Editing a nanobody against an Arf-GAP domain

A lone tryptophan sits among leucines and valines, with charged residues nearby, in a patch of helices and loops on the target. That target is the Arf-GAP domain of Arf-GAP with GTPase, ANK repeat and PH domain-containing protein 1 from Xenopus laevis, and the binder is a 121-residue nanobody. All structures and binding effects here are computed rather than measured.

Target sequence: ALALQSIRNLPGNSHCVDCDAQSPDWASLNLGALMCIECSGIHRNLGTHLSRVRSLDLDDWPPELIKVMSAIGNELANSVWEGSSQGHVKPCSESPREEKERWIRAKYEQRLFLSPLPCRD

Starting nanobody: QVQLVETGGGLVQPGGSLRLSCTASGFDFSISFLHWVRQAPGKGLEWLSGIFPLLGFTFYADSVKGRFTISRDNAKNTLYLQMNSLQPDDTAVYFCAKAKSLAIPFEIAYWGQGTQVTVSS

Backbone model:
Amino acid sequence: ALALQSIRNLPGNSHCVDCDAQSPDWASLNLGALMCIECSGIHRNLGTHLSRVRSLDLDDWPPELIKVMSAIGNELANSVWEGSSQGHVKPCSESPREEKERWIRAKYEQRLFLSPLPCRD
Amino acid sequence: QVQLVETGGGLVQPGGSLRLSCTASGFDFSISFLHWVRQAPGKGLEWLSGIFPLLGFTFYADSVKGRFTISRDNAKNTLYLQMNSLQPDDTAVYFCAKAKSLAIPFEIAYWGQGTQVTVSS
Repeated sequence: ALALQSIRNLPGNSHCVDCDAQSPDWASLNLGALMCIECSGIHRNLGTHLSRVRSLDLDDWPPELIKVMSAIGNELANSVWEGSSQGHVKPCSESPREEKERWIRAKYEQRLFLSPLPCRD
Repeated sequence: QVQLVETGGGLVQPGGSLRLSCTASGFDFSISFLHWVRQAPGKGLEWLSGIFPLLGFTFYADSVKGRFTISRDNAKNTLYLQMNSLQPDDTAVYFCAKAKSLAIPFEIAYWGQGTQVTVSS
């Protein structure tokens, strides 16, 4: 649908949120982010409390989910989730799956790269 | 204009539970990053919990992790805080809060009026 094409065109959505592989076709509903098929498989292993995975091409998309995906996208998601690499090296599309899995678990299970939490006043 | 209205506070015995509600208007609730913050008598503000848009992740301060649960009902434009195992140190005014923008989700700019929670034997 035209709305899903608009999601693909959001800032950052031309590349996987976790490894920069081109043309990601899988979404995390919890993150509002797009990822490649290999990273999506790793996300499935995290569990739905951390990442609910859905295909842009193969699944039906109710309007409320399109709204969330249209509002977030990979650039915004990573402004939260990749505030600092903490000395870790982000994988690329050619990285072994094991390296991608270590990064993804560090990022979302351990929250190691998260931007600073509020500490005002 | 942004409005946040907290309800559900009150007096509770130690070990008890309360559920706070925050009804929101004047902004797109479903794509907002929302927070709970408290202020104990004579103390500064203490951030407690945050929730990512729509189906997103939850975040907790160490002091409340495991006892408090943040949730949202986008159909009712309502944010919740379930508080269990309450102790006298949880006595405070509890505020519902909204991030300044989605791009800076941990920078809080909008506050409700607060609801008093008193934990006393």

Numbering runs sequentially along each chain, without an antibody scheme. Each candidate is built on the baseline, the best design so far, and compared with it.

The first candidate is P105V in CDR3. The starting design has no reliable pose, so the proline's partners are unknown. Predicted affinity decreases slightly, and the proline stays. The variant cannot be placed reliably either, leaving no contacts to explain the difference.

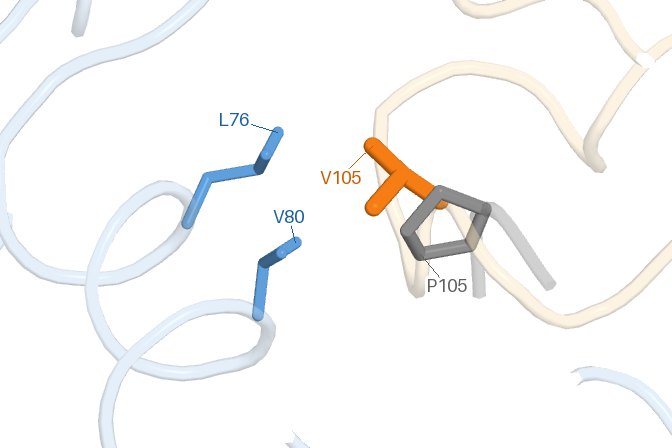
P105V near target L76 and V80, with the old side chain gray, the new one orange and target residues blue. Throughout, dashed lines are the polar contacts of just the one model drawn; the text goes by what most predictions agree on, which may be fewer bonds.

F52G removes an aromatic ring from CDR2, again with no known partners. The edit is predicted to strengthen binding and enters the baseline. The nanobody now takes a credible pose, although G52 makes no consistent target contact. The ring may have obstructed the approach, or glycine may let the loop settle into a better shape.

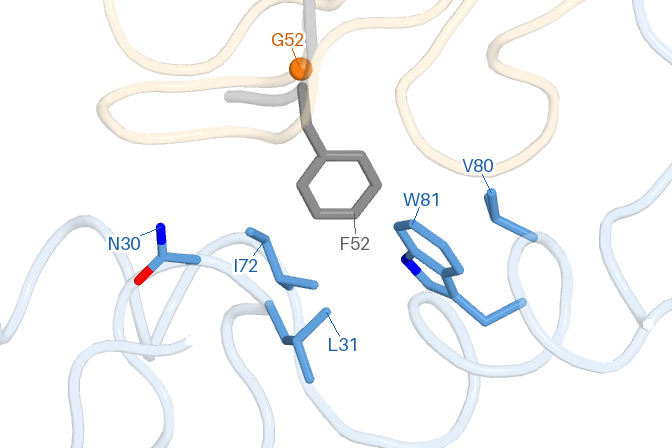
F52G with target N30, L31, I72, V80 and W81.

L55G removes a CDR2 leucine that only grazes target L29 and N30. Predicted affinity decreases slightly, so the edit is set aside. The pose becomes uncertain, a change that such marginal contacts do not explain.

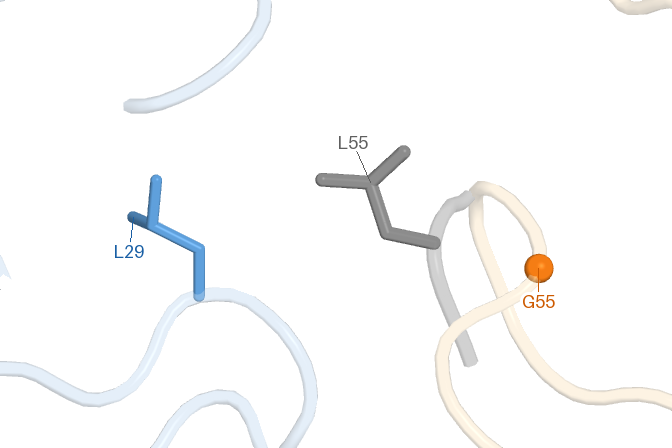
L55G beside target L29.

F59L replaces a CDR2 ring that rests against target W81, R111, L114 and L117. This is predicted to weaken binding, and no dependable pose remains. Leucine keeps the hydrophobic character but probably cannot cover the same surface as a broad, flat ring.

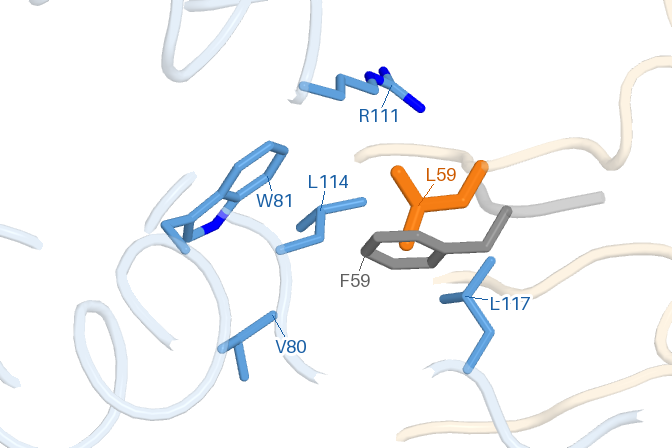
F59L among target V80, W81, R111, L114 and L117.

T58Q alters a CDR2 residue whose backbone hydrogen-bonds to target R111. Predicted affinity is about unchanged, and threonine stays. Glutamine keeps the bond, as expected for an interaction made by the main chain. Binder F57 gains contact with R111 while some packing elsewhere is lost.

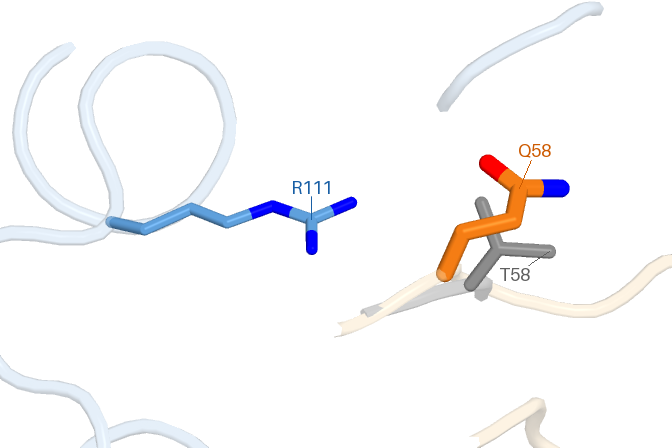
T58Q beside target R111.

F106L shrinks a CDR3 side chain lying against target V80, L117 and P118. Predicted affinity decreases, and the nanobody's placement becomes unreliable. Aromatic rings often stack well on proline, which may be why leucine is a poor substitute here.

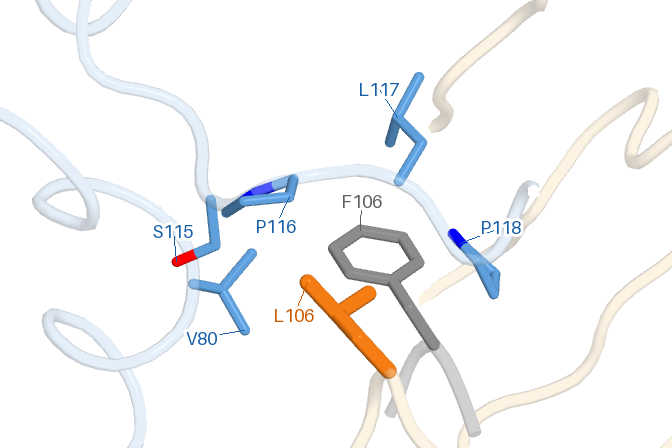
F106L with target V80, S115, P116, L117 and P118.

A103S adds a hydroxyl to a CDR3 residue that brushes target L76 and S79. Predicted binding holds about level, and alanine is retained. Serine still skims L76, and contacts elsewhere are both gained and lost. This peripheral position seems to accept either small side chain.

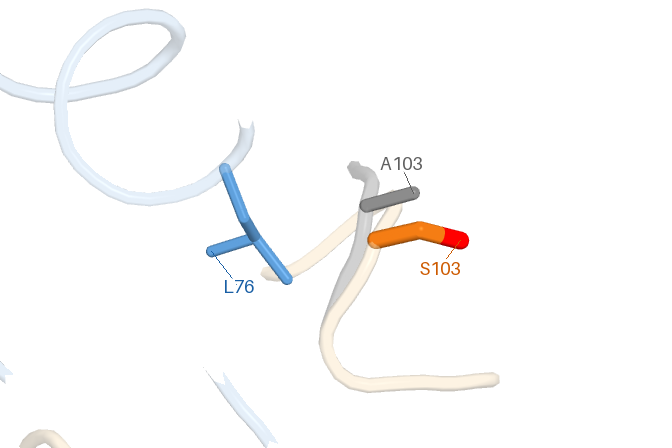
A103S beside target L76.

F59M puts a flexible chain in place of the ring that meets target W81, R111, L114 and L117. The edit is predicted to weaken binding and leaves the pose unresolved. Together with F59L, it suggests that hydrophobicity alone is not enough at this position.

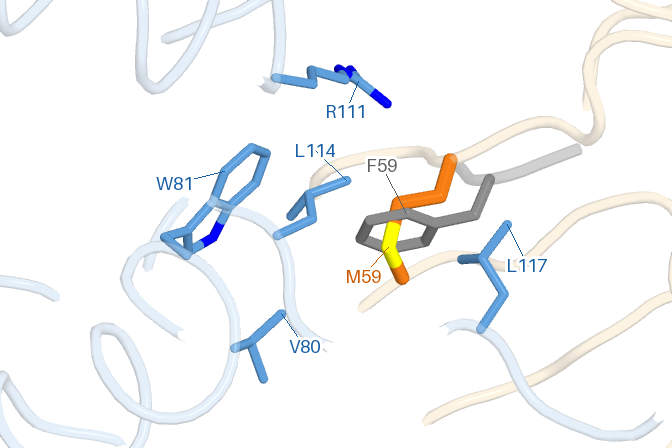
F59M among target V80, W81, R111, L114 and L117.

S30L/I104H changes two loops. In CDR1, S30 hydrogen-bonds to target K67, while I104 in CDR3 has no regular partner. Predicted affinity increases, and both edits join F52G in the baseline. L30 gives up the hydrogen bond and lies against target E64 and V68, whereas H104 finds no lasting contact. New packing on the helix is a plausible cause, but neither edit is tested alone, so neither can take the credit.

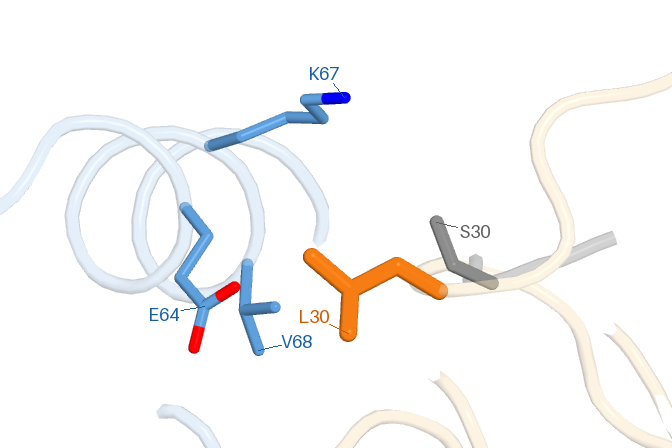
S30L with target E64, K67 and V68.

F106I replaces the CDR3 ring, which in this baseline contacts target L117 and P118. Predicted affinity decreases. Isoleucine reaches only P118, and neighboring binder P105 loses target V80. As with leucine, a smaller aliphatic side chain seems unable to span this surface.

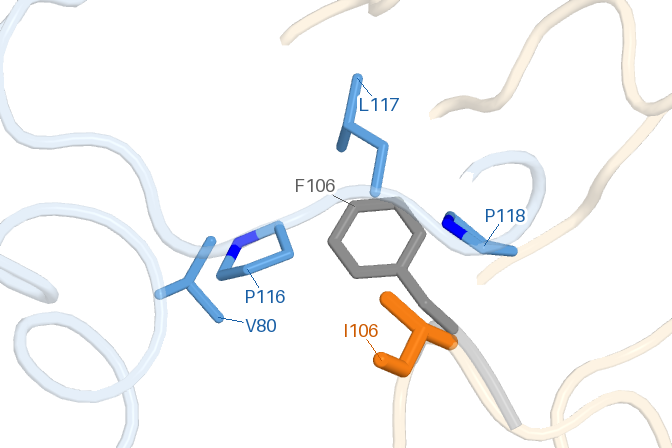
F106I with target V80, P116, L117 and P118.

F57L edits a CDR2 ring nestled among target N30, L31, L50 and W81. Predicted affinity barely moves, and phenylalanine remains. Leucine loses L31 but keeps the other partners, while new contacts appear elsewhere, including binder L102 with target I72. An aromatic ring appears dispensable here.

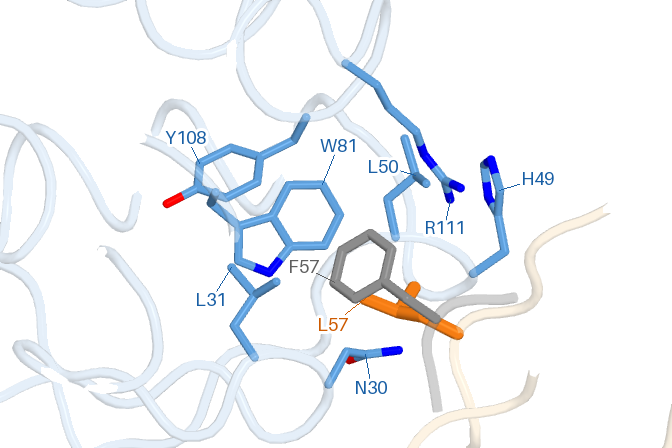
F57L among target N30, L31, H49, L50, W81, Y108 and R111.

L102F enlarges a CDR3 residue that sits against target A71. The change is predicted to weaken binding. The ring meets I72 and L76 instead of A71, so it may be too bulky for leucine's place on the helical surface, though the contacts alone do not settle this.

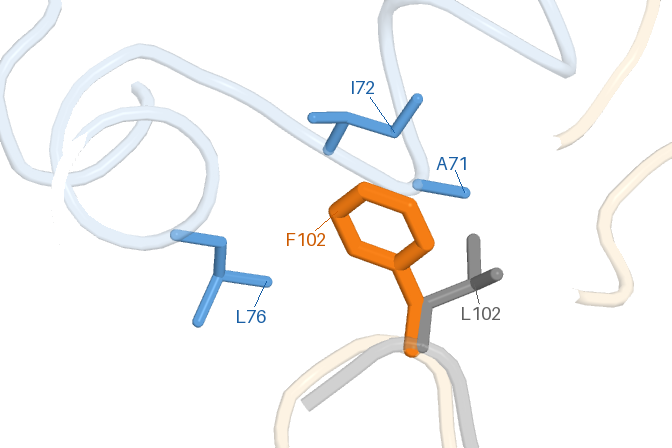
L102F with target A71, I72 and L76.

D28W replaces a CDR1 aspartate that forms a salt bridge with target K67. Predicted affinity decreases sharply, and the complex has no trustworthy pose. Tryptophan cannot pair with the lysine's charge as aspartate does, and it needs far more room. Either effect could be responsible.

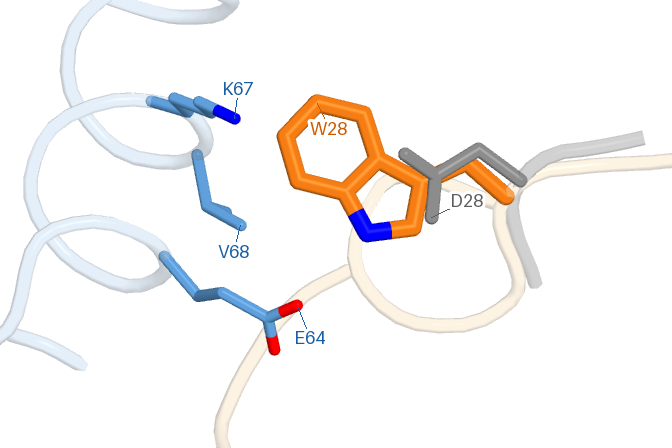
D28W near target E64, K67 and V68.

L55G comes up again, now on the baseline carrying S30L/I104H, where the leucine lightly touches target N30 and R52. Predicted affinity increases slightly, and the edit is carried forward. Glycine has no persistent target contact, so the gain has no direct explanation. The two small, opposite results suggest a marginal effect that may depend on the rest of the design.

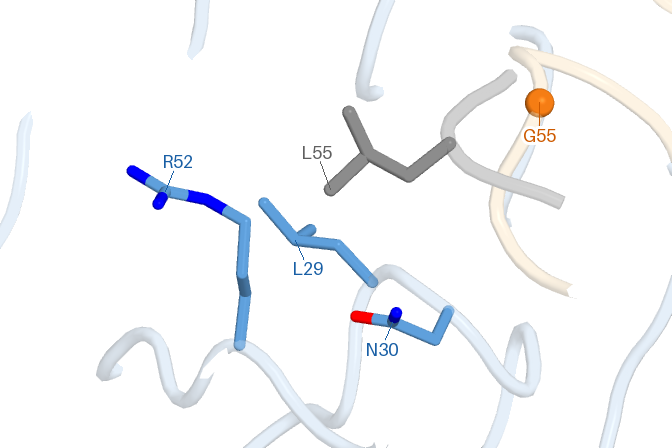
L55G near target L29, N30 and R52.

F59I introduces a branched side chain where the ring contacts target W81, R111, L114 and L117. This is predicted to weaken binding. Isoleucine holds R111 and L117 but loses W81 and L114. All three replacements at this position fit the idea that the ring's shape lets it bridge the helical tryptophan and the adjoining loop.

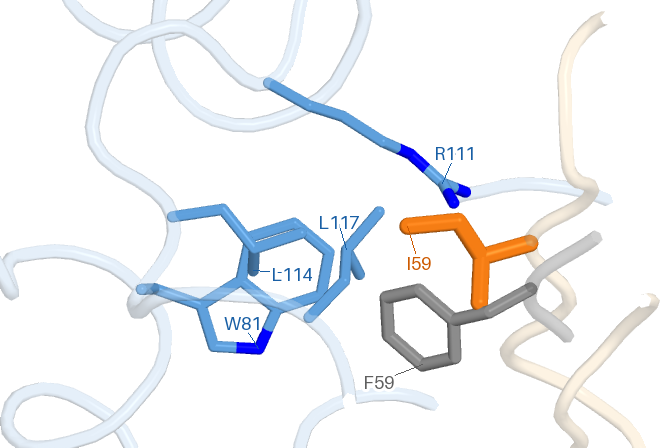
F59I among target W81, R111, L114 and L117.

L34M changes a CDR1 residue with no stable contact across the interface. Predicted affinity increases, and the baseline takes the edit. Methionine does not engage the target either, but binder L102 gains packing with target L76. This position usually faces into the nanobody's core, so the edit may act by shifting how the loops are supported.

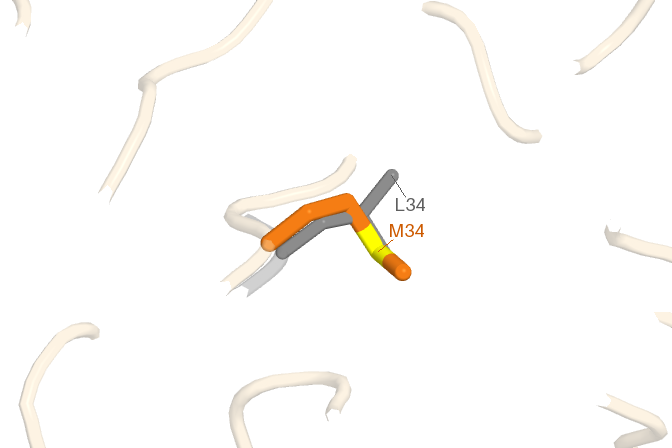
L34M, with no target residue close enough to be drawn.

G56Q adds a side chain to a CDR2 glycine whose backbone hydrogen-bonds to target N30. The edit is predicted to weaken binding greatly. Glutamine keeps that bond, adds another to the N30 backbone and packs against the residue. However, binder I31, P53 and F57 lose target A71, I72 and L50, respectively. The turn probably needs glycine's size or flexibility, and a local gain may cost hydrophobic packing farther away.

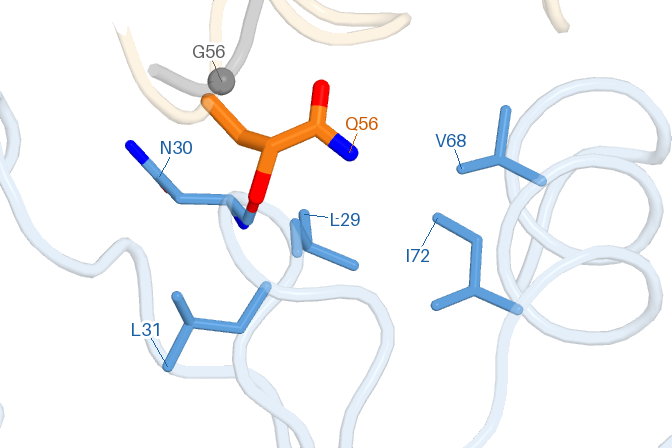
G56Q with target L29, N30, L31, V68 and I72.

L54F enlarges a CDR2 leucine resting on target L65 and V68. Predicted affinity decreases. The ring keeps both partners, but binder G56 loses its bond to target N30, and binder I31 and F59 lose target V68 and W81. New polar contacts from the framework apparently do not compensate. The extra bulk may push the loops out of position.

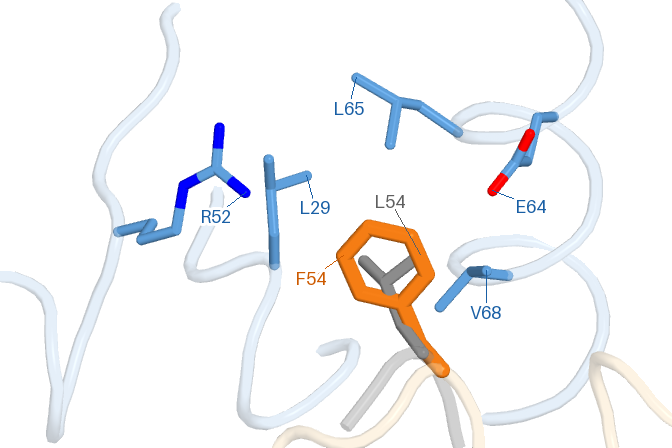
L54F with target L29, R52, E64, L65 and V68.

F57Y/F106G adds a hydroxyl to the ring touching target N30, L31, L50 and W81, and removes the ring touching target V80, L117 and P118. The pair is predicted to weaken binding. Y57 retains only N30 and W81, while G106 merely skims the target from L117 to R120. The result agrees with the earlier edits at position 106, but both positions lose packing and their effects cannot be separated.

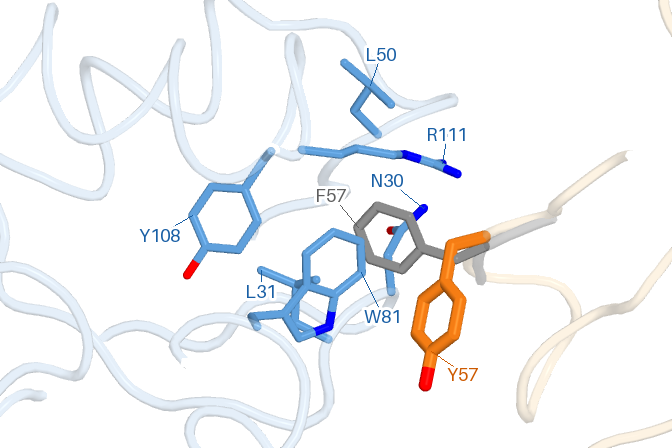
F57Y among target N30, L31, L50, W81, Y108 and R111.

The best design overall carries S30L/L34M/F52G/L55G/I104H. Its predicted affinity is far higher than that of the starting nanobody, although confidence in the modelled interface is only moderate.

Final nanobody: QVQLVETGGGLVQPGGSLRLSCTASGFDFLISFMHWVRQAPGKGLEWLSGIGPLGGFTFYADSVKGRFTISRDNAKNTLYLQMNSLQPDDTAVYFCAKAKSLAHPFEIAYWGQGTQVTVSS

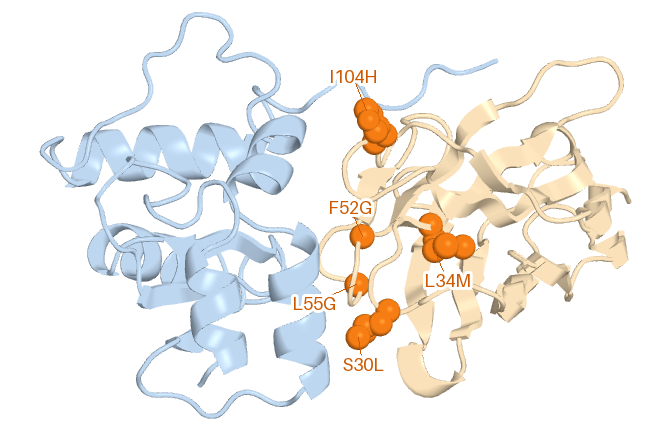
The final complex, with the target pale blue, the binder pale orange and side chains that differ from the start as orange spheres.

For this target, the predictions favor a largely hydrophobic binding surface with closely fitted shapes. Phenylalanine is preferred at binder position 59, against target W81, R111, L114 and L117, and at 106, against target V80, L117 and P118. Position 57 accepts phenylalanine or leucine. On the target's helices, leucine is favored at binder 54, facing L65 and V68, and at 102, facing A71 and L76. Binder L30 and I31 extend this packing, though L30 is supported only together with H104.

The favored design also keeps an aspartate at binder position 28 opposite target K67, and backbone hydrogen bonds from binder 56 and 58 to target N30 and R111. Glycine at 52 and 56 and methionine at 34 seem to help the loops fit, with weaker evidence for glycine at 55. The predictions argue against trading the rings at 59 and 106 for aliphatic chains, enlarging 54 or 102 to phenylalanine, replacing D28 with a bulky neutral residue, or putting a long side chain at 56.